The target is the mucin binding domain-containing protein of Lactobacillus helveticus: MAETSENPETETQEAVINFIDLDQNGKQLTSSGVLRGMPGESINDLYSSEIPLKVIKKAGYKVVFNNFDIPGVTQRFSNNKVMIQIFTIGLSKKDSTEGNN

The starting antibody Fv, with heavy (HC) and light (LC) chains each numbered sequentially: VH: EVQLVESGGDLVKPGGSLKLSCAASGFTISSYAMSWVRQTPDKRLEWVATISRSDGFTYYPDTVKGRFTISRDNAKNTLYLQMSSLKSEDTAMYYCTRQRPRGSEDGEELSYWGQGTSVTVSS VL: NIMMTQSPSSLAVSAGEKVTMNCKSSQSLGYDLIFGYFLAWYQQKPGQSPKLLIYWGSTRASGVPDRFTGSGSGTDFTLTISSVQTEDLAVYYCHQLGDYYILTFGGGTKLEIK

Modelled complex:
Amino acid sequence: MAETSENPETETQEAVINFIDLDQNGKQLTSSGVLRGMPGESINDLYSSEIPLKVIKKAGYKVVFNNFDIPGVTQRFSNNKVMIQIFTIGLSKKDSTEGNN
Amino acid sequence: EVQLVESGGDLVKPGGSLKLSCAASGFTISSYAMSWVRQTPDKRLEWVATISRSDGFTYYPDTVKGRFTISRDNAKNTLYLQMSSLKSEDTAMYYCTRQRPRGSEDGEELSYWGQGTSVTVSS
Amino acid sequence: NIMMTQSPSSLAVSAGEKVTMNCKSSQSLGYDLIFGYFLAWYQQKPGQSPKLLIYWGSTRASGVPDRFTGSGSGTDFTLTISSVQTEDLAVYYCHQLGDYYILTFGGGTKLEIK
């Protein structure tokens, strides 16, 4: 079953993986840049967080949450959205118990 | 060792057809996005087709859309480019190349290129 | 699509000289605070296929000598060879990394050694 560019399902979609500093109200540390693919294609095939996370952790950050690298889950381009897909990895230098009020 | 070997280039007349092959070794072809890039006689590099890793989605520039078809045979670990309605401007050296995810641990392997196969479209 | 324009189209220098070649994109290329810009440089020696030299704007690929330096930002990028060697005779291409599936290359800069 071959897909062509004339089918709406074959139009490319956009995604970005965003790395945010939770200590600074979600200020962006870095991103994947815009990734493009057809609906249903694996985003994990286009981008790996491995090296970005290695560098960020060496700078003293810890991963608080990761909405991109979910065990057993392949992130895929949407087939029914007109907006860019955003996957967020939240990072902090603080202990997770700090700042509770 | 990763290797890509292109073959099937020939001298053809305008309007003709030709099928190029790219035999891959040292990796599983279905694990990567694969592309064809051509080099015209004036030494310009021009992208002509990509097949994605997941589900084999295909991409083409308008210059070849409808005339060229990229495909692969996973059992033979081989990438193909079926060309039809060939024009003189399709004259080029054709390379296959492997794409790699952005941000991967070994960023030094952004692509591998074969040695190329020559296509000449002439009366 | 993103257009890539290289200059000069050719140049000739003596061995040991410094050379600079430029690449301009039609749109600002993506930037990663960790890696750098989504731009690569390729070297193609006579009779050979292209070989990756620089990726993410400034990172040298494995085995690439220190004399090769990539720099630049936004839409303007530079490849510099600090002391040209005779084996550096090649055509150099820039390539944007902003789209994985739709590839765009500059027109190339031919380097000749006097």
């Amino acid at each position: 079953m071959a897909e062509t560019s004339e089918n709406p399902e074959t139009e490319t979609q956009e995604a970005v993986i965003n790395f945010i500093d939770l200590d600074q109200n979600g200020k962006q540390l870095t991103s994947s840049g815009v990734l493009r693919g057809m609906p249903g294609e694996s985003i994990n095939d286009l981008y790996s967080s491995e090296i970005p996370l290695k560098v960020i952790k060496k700078a003293g950050y810890k991963v608080v949450f990761n909405n991109f690298d979910i065990p057993g889950v392949t992130q895929r381009f949407s087939n029914n959205k007109v907006m860019i897909q955003i996957f967020t990895i939240g990072l902090s230098k603080k202990d997770s118990t700090e700042g509770n009020n | 060792e990763v290797q890509l070997v292109e073959s099937g280039g020939d001298l053809v007349k305008p309007g003709g057809s030709l099928k190029l092959s790219c035999a891959a070794s040292g990796f599983t072809i279905s694990s990567y996005a694969m592309s064809w890039v051509r080099q015209t006689p004036d030494k310009r590099l021009e992208w002509v087709a990509t097949i994605s890793r997941s589900d084999g989605f295909t991409y083409y520039p308008d210059t070849v859309k409808g005339r060229f078809t990229i495909s692969r045979d996973n059992a033979k670990n081989t990438l193909y480019l079926q060309m039809s309605s060939l024009k003189s401007e399709d004259t080029a050296m054709y390379y296959c190349t492997r794409q790699r995810p952005r941000g991967s641990e070994d960023g030094e392997e952004l692509s591998y290129w074969g040695q190329g196969t020559s296509v000449t479209v002439s009366s | 699509n993103i257009m890539m324009t290289q200059s000069p189209s050719s140049l000739a220098v003596s061995a040991g000289e410094k050379v600079t070649m430029n690449c301009k994109s039609s749109q600002s290329l993506g930037y990663d605070l960790i890696f750098g810009y989504f731009l690569a440089w390729y070297q193609q020696k006579p009779g050979q296929s292209p070989k990756l030299l620089i990726y993410w704007g400034s990172t040298r690929a494995s085995g690439v000598p220190d004399r090769f330096t990539g720099s630049g930002s936004g839409t303007d990028f530079t490849l510099t060879i600090s002391s040209v060697q005779t084996e550096d005779l090649a055509v150099y291409y820039c390539h944007q990394l902003g789209d994985y599936y739709i590839l765009t290359f500059g027109g190339g800069t031919k380097l000749e050694i006097k």

All structures and effects on binding described here are computed predictions, not measurements.

## Mutant 1

Against the target, the HC Ser104→Leu form is predicted to perform on a par with the template, the best design so far. Serine only grazes target Ser48, Glu50 and Ile51. Leucine rests against Ser48, but contacts slip elsewhere, including HC Pro101 with target Tyr47. The starting design remains the template.

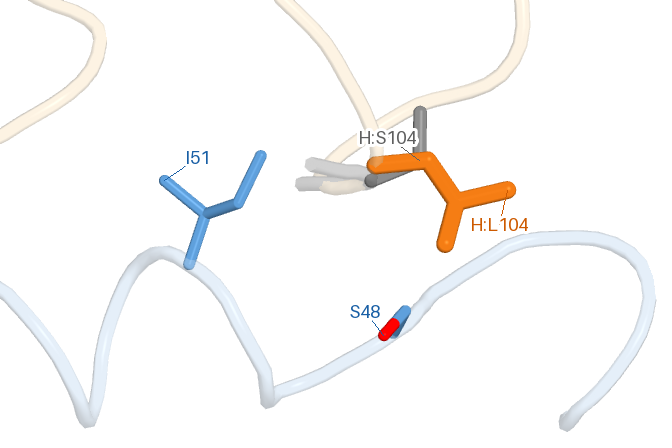
HC Ser104→Leu beside target Ser48 and Ile51, with the old side chain gray, the new one orange and target residues blue. Each close-up shows one of several predicted models, with close polar atoms joined by dashes; some don't hold up in repeat predictions, and the text doesn't count them.

## Mutant 2

Following HC Ser54→Ala + LC Leu33→Ile, the binder is expected to bind less tightly. In the template, Ser54 hydrogen-bonds to target Asp45 through side chain and backbone, while Leu33 lies against target Leu29 and Thr30. Alanine's missing hydroxyl is a plausible cause, but the mutant cannot be placed reliably and either substitution could contribute.

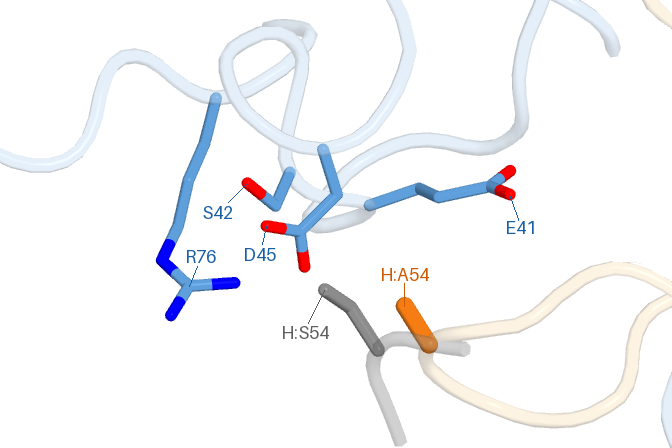
HC Ser54→Ala with target Glu41, Ser42, Asp45 and Arg76.

## Mutant 3

LC Gly98→Tyr moves predicted binding up. Glycine, in CDR-L3, hardly reaches target Val34 and Arg36, whereas the tyrosine settles against Val34. The ring probably helps by covering a hydrophobic side chain that glycine leaves exposed. This mutant becomes the template.

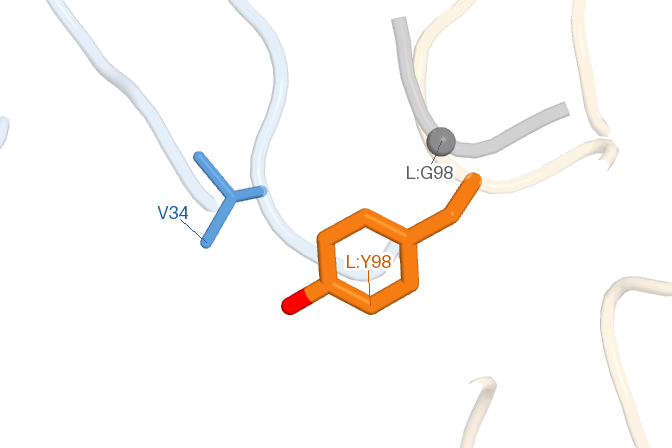
LC Gly98→Tyr with target Val34.

## Mutant 4

With HC Tyr59→Ala + HC Ser104→Gly included, the binder is predicted to fall far short of the template, and its position becomes uncertain. Tyr59 leans on target Met38 and hydrogen-bonds to the Met38 backbone and to Glu41. Alanine has neither ring nor hydroxyl, making it the likelier cause, although glycine could also loosen CDR-H3.

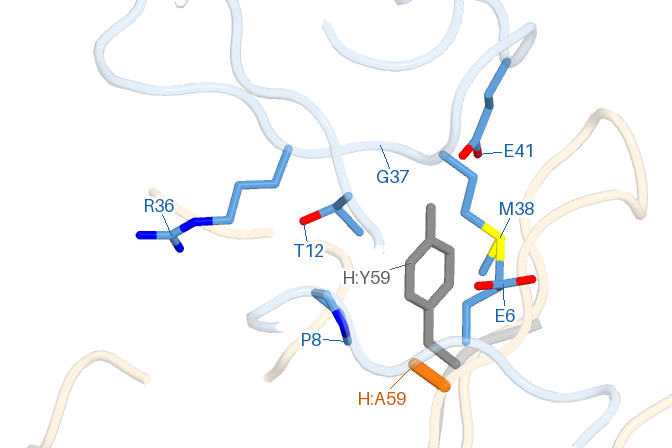
HC Tyr59→Ala, overlaid on the template's pose, with target residues including Arg36, Gly37, Met38 and Glu41.

## Mutant 5

The HC Gly103→Phe variant loses much of its predicted affinity and finds no dependable binding position. Gly103 makes a main-chain hydrogen bond with the backbone of target Ile51. Such a close approach may leave no room for a ring, or may need a loop conformation that glycine adopts more easily.

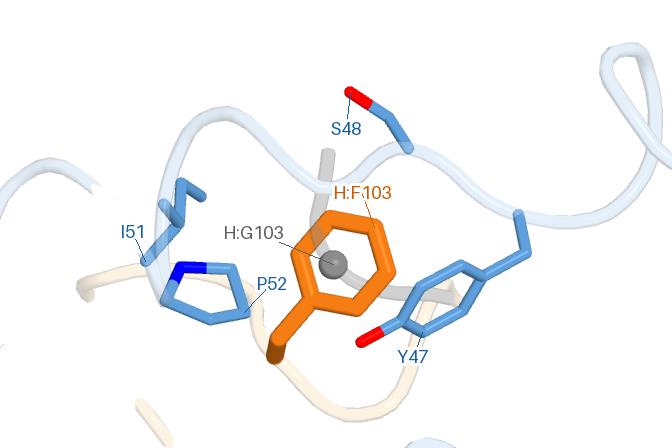
HC Gly103→Phe with target Tyr47, Ser48, Ile51 and Pro52.

## Mutant 6

The HC Asp55→Met + HC Arg102→Pro form performs worse than the template in the prediction. Asp55 forms a salt bridge with target Arg76, which methionine trades for contact with Glu41. Arg102 hydrogen-bonds to the backbone of target Ser32 and Val34, lies along Tyr47, and pairs its main chain with those of Leu46 and Ser48. Proline, lacking both a guanidinium group and a backbone NH, touches only Leu35. The binder shifts, and either loss could be responsible.

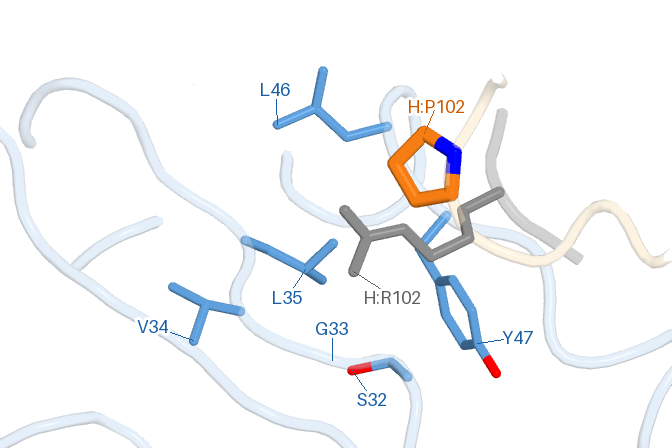
HC Arg102→Pro with target Ser32, Gly33, Val34, Leu35, Leu46 and Tyr47.

## Mutant 7

After HC Arg53→Lys + LC Asp32→Thr + LC Tyr100→Ile, the binder is expected to bind more tightly. Lys53 stays against target Asp45 without arginine's salt bridge, Thr32 gives up aspartate's hydrogen bond to target Thr30, and Ile100 takes over tyrosine's contact with target Leu46. These changes do not explain the gain, though neighbors may: HC Phe57, HC Arg102 and LC Phe35 now reach target Gly40, Leu35 and Tyr47, respectively, even as LC Tyr98 eases off Val34. All three substitutions enter the template.

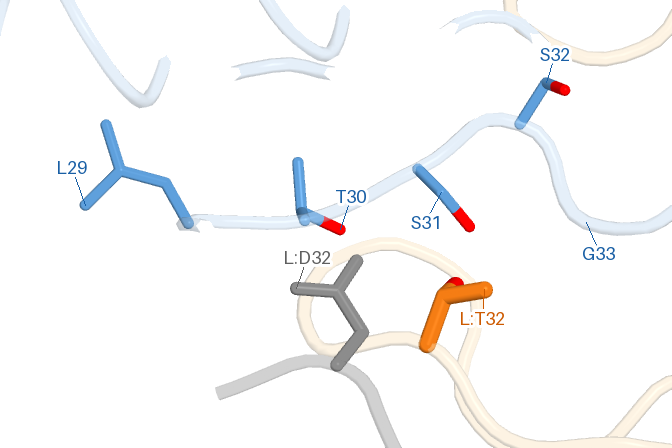
LC Asp32→Thr with target Leu29, Thr30, Ser31, Ser32 and Gly33.

## Mutant 8

HC Phe57→Leu + LC Tyr98→Ile sends predicted binding sharply down, leaving the pose unresolved. Phe57 spreads over target Met38, Gly40 and Glu41, a stretch of loop that a flat ring may cover better than a branched chain. Tyr98 only skims target Val34 and Arg36 in this template, but its earlier benefit means its removal may matter too.

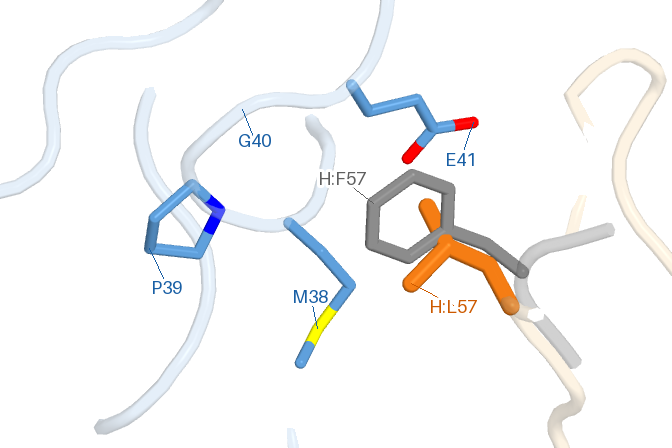
HC Phe57→Leu, overlaid on the template's pose, with target Met38, Pro39, Gly40 and Glu41.

## Mutant 9

As long as it carries HC Phe57→Met + HC Ser104→Arg + LC Leu33→Gly, the binder is predicted to underperform the template. Met57 keeps target Met38 but exchanges Gly40 and Glu41 for Thr12 and Gly37. Arg104 merely brushes target Ile51, and Gly33 loses leucine's slight contact with target Leu29 and Thr30. The binder shifts, pulling HC Lys53 and HC Ser54 off target Asp45, which plausibly accounts for the decline.

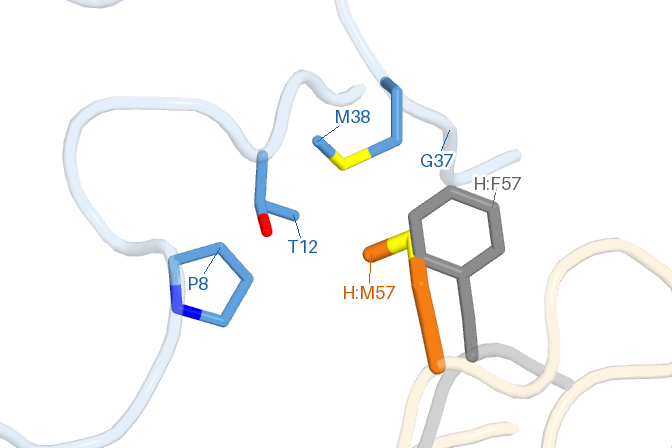
HC Phe57→Met, with the old binder overlaid on the new pose, near target Pro8, Thr12, Gly37 and Met38.

## Mutant 10

The HC Arg102→Tyr + LC Phe35→Tyr variant suffers a large loss of computed affinity and docks differently. Tyr102 keeps the hydrogen bond to the target Val34 backbone and makes broad hydrophobic contact, but loses arginine's bonds to Ser32, Leu46 and Ser48. LC Tyr35 retains target Pro52 while letting go of Ser32 and Tyr47.

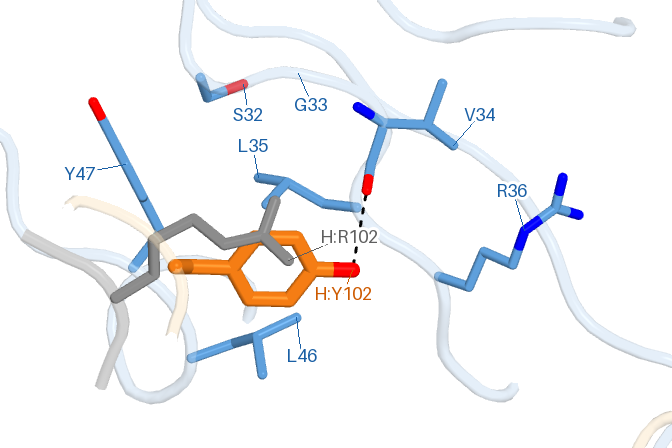
HC Arg102→Tyr in the double mutant, with target Ser32, Val34, Leu35, Leu46 and Tyr47 among the residues drawn.

## Mutant 11

On its own, the HC Arg102→Tyr form is predicted to perform far worse than the template, so this substitution suffices for a large drop. The pose again changes, with the ring against target Val34, Leu35 and Leu46 and the bonds to Ser32, Leu46 and Ser48 missing. Hydrophobic contact apparently cannot replace a slender arginine that bonds to exposed backbone while its own main chain stays paired with the target.

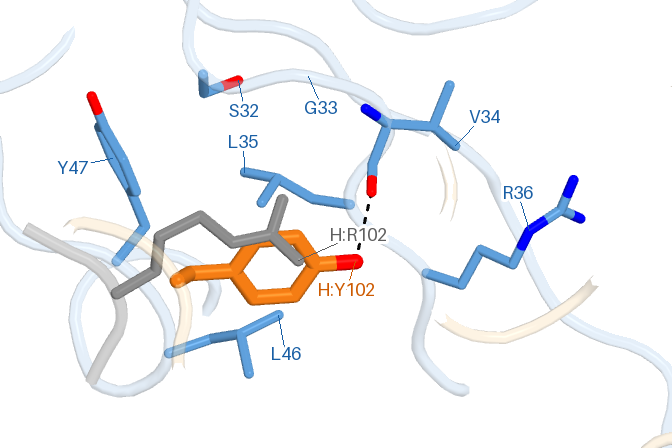
HC Arg102→Tyr alone, with target Ser32, Val34, Leu35, Leu46 and Tyr47 among the residues drawn.

## Mutant 12

Following HC Pro101→Leu + HC Arg102→Ile, the modelled binder holds the target much less tightly. Pro101 nestles against target Asp45, Leu46 and Tyr47, whereas leucine makes no lasting contact. Ile102 still meets target Leu35 and Tyr47 but forms none of arginine's hydrogen bonds, and the binder shifts, losing its CDR-H2 hold on Asp45. Leucine's detachment could simply follow from that shift.

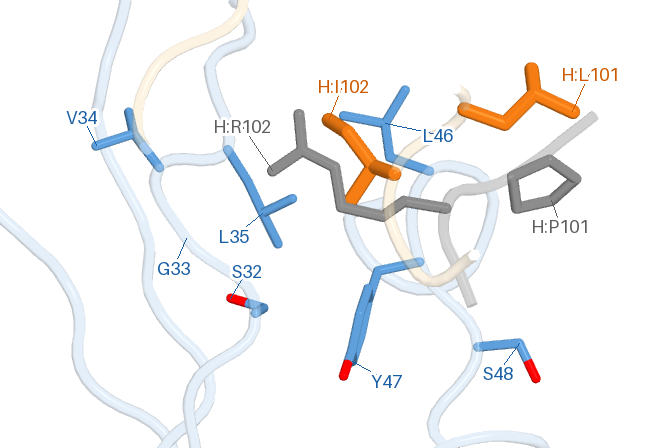
HC Pro101→Leu + HC Arg102→Ile with target residues including Leu35, Leu46, Tyr47 and Ser48.

## Mutant 13

HC Asp55→Ser + LC Ile100→Leu takes predicted binding far down, with no trustworthy pose. Uncharged serine cannot reproduce the salt bridge to target Arg76, and leucine branches differently from the isoleucine resting on target Leu46. Since both tyrosine and isoleucine work at LC 100, the lost charge is the stronger suspect, though it is not tested alone.

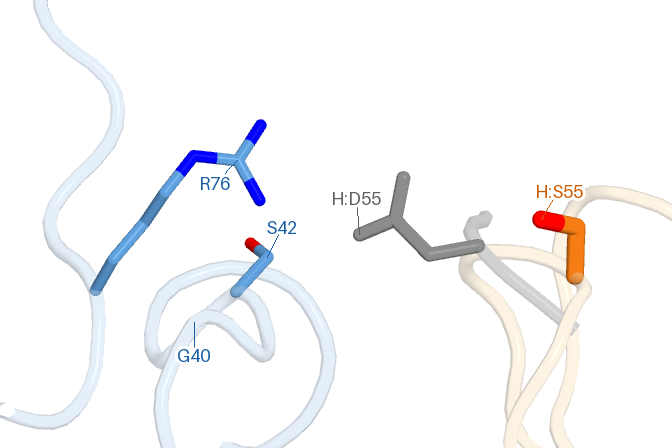
HC Asp55→Ser, overlaid on the template's pose, with target Gly40, Ser42 and Arg76.

## Mutant 14

With HC Pro101→Ile + LC Ile34→Val included, the binder is predicted to outbind the template by a wide margin. Ile101 meets the same target residues as proline: Asp45, Leu46 and Tyr47. Val34 keeps target Thr30, Pro52 and Val55 and adds Ile51. A snugger hydrophobic fit may outweigh the loss of hydrogen bonds from HC Lys65 to the target Glu6 backbone and from LC Tyr101 to target Glu41, but the contacts hardly explain so large a gain. Both substitutions join the template.

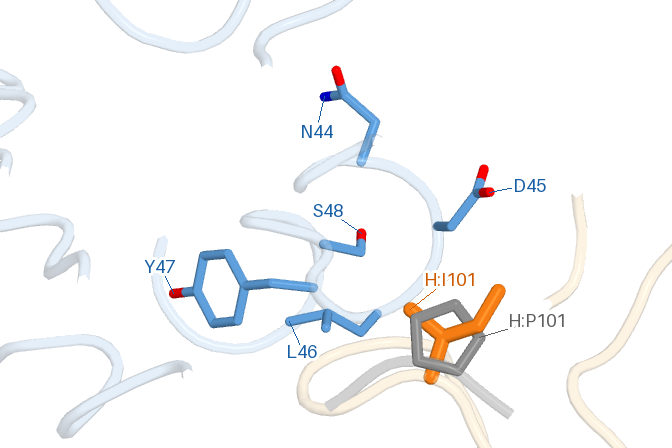
HC Pro101→Ile with target Asn44, Asp45, Leu46, Tyr47 and Ser48.

## Mutant 15

The HC Ser54→Asp + HC Phe57→Tyr + HC Glu105→Ala variant is expected to lose a great deal of affinity. Asp54 replaces serine's hydrogen bonds to target Asp45 with a repulsive negative charge. Tyr57 keeps target Met38 and Glu41 but swaps Gly40 for Glu3. Ala105 removes a like-charge pairing with target Glu50, yet also forfeits the salt bridge to Lys54. The charge changes at HC 54 and HC 105 are both plausible causes.

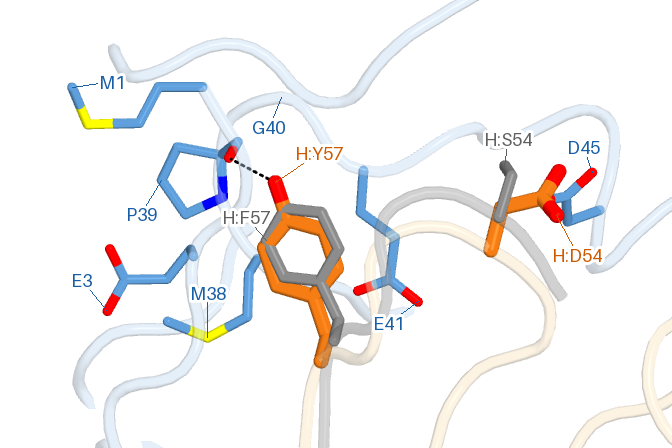
HC Ser54→Asp + HC Phe57→Tyr with target residues including Glu3, Met38, Gly40, Glu41 and Asp45.

## Mutant 16

The HC Ser54→Arg + HC Arg102→Asn + LC Leu33→Val form performs far worse than the template in the prediction and adopts another pose. Despite its complementary charge, Arg54 does not engage target Asp45, and Val33 loses the backbone hydrogen bond to target Thr30. Asn102 still bonds to the target Val34 backbone, but the main-chain pairing with Leu46 and Ser48 disappears, as with every replacement tried there.

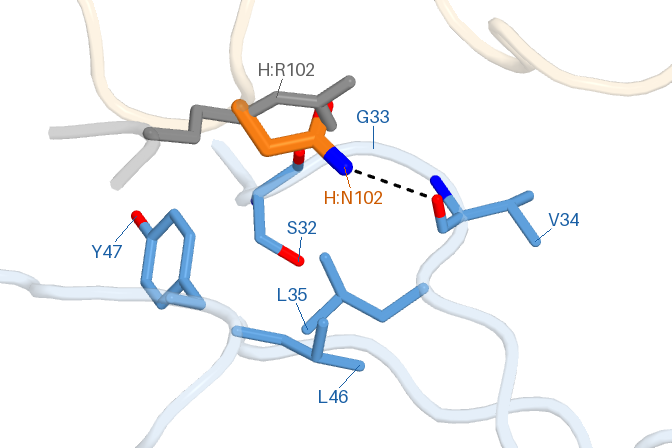
HC Arg102→Asn with target Ser32, Gly33, Val34, Leu35, Leu46 and Tyr47.

## What the predictions favor

The best design is mutant 14, which has a confidently modelled interface and is predicted to bind far better than the start. It carries HC Arg53→Lys + HC Pro101→Ile + LC Asp32→Thr + LC Ile34→Val + LC Gly98→Tyr + LC Tyr100→Ile.

Its sequence: VH: EVQLVESGGDLVKPGGSLKLSCAASGFTISSYAMSWVRQTPDKRLEWVATISKSDGFTYYPDTVKGRFTISRDNAKNTLYLQMSSLKSEDTAMYYCTRQRIRGSEDGEELSYWGQGTSVTVSS VL: NIMMTQSPSSLAVSAGEKVTMNCKSSQSLGYTLVFGYFLAWYQQKPGQSPKLLIYWGSTRASGVPDRFTGSGSGTDFTLTISSVQTEDLAVYYCHQLYDIYILTFGGGTKLEIK

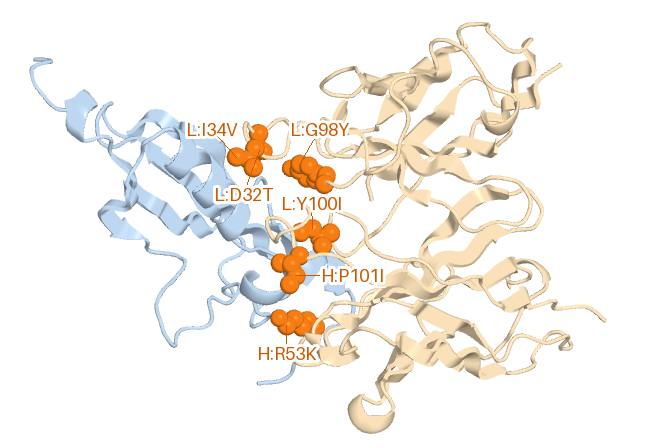
The final complex, with the target pale blue, the binder pale orange and side chains that differ from the start as orange spheres.

The predictions favor a CDR-H3 that lies close along the target's backbone, with arginine at HC 102 and glycine at HC 103, the positions where single substitutions prove very costly. From combined mutants, the inferred preferences in CDR-H2 are a small hydroxyl at HC 54 for target Asp45, an acid at HC 55 for Arg76, phenylalanine at HC 57 and tyrosine at HC 59 for Met38 and Glu41. HC Glu105 and LC Asp99 supply salt bridges to target Lys54 and Arg36.

Gains come with changes around this polar core: tyrosine at LC 98 over target Val34 and, as parts of combinations, branched hydrophobic side chains at HC 101 and LC 100 by target Leu46 and at LC 34 by Ile51 and Val55. The predictions argue against bulk at HC 103, a negative charge facing target Asp45, and trading the core's hydrogen bonds or the Arg76 salt bridge for hydrophobic contact.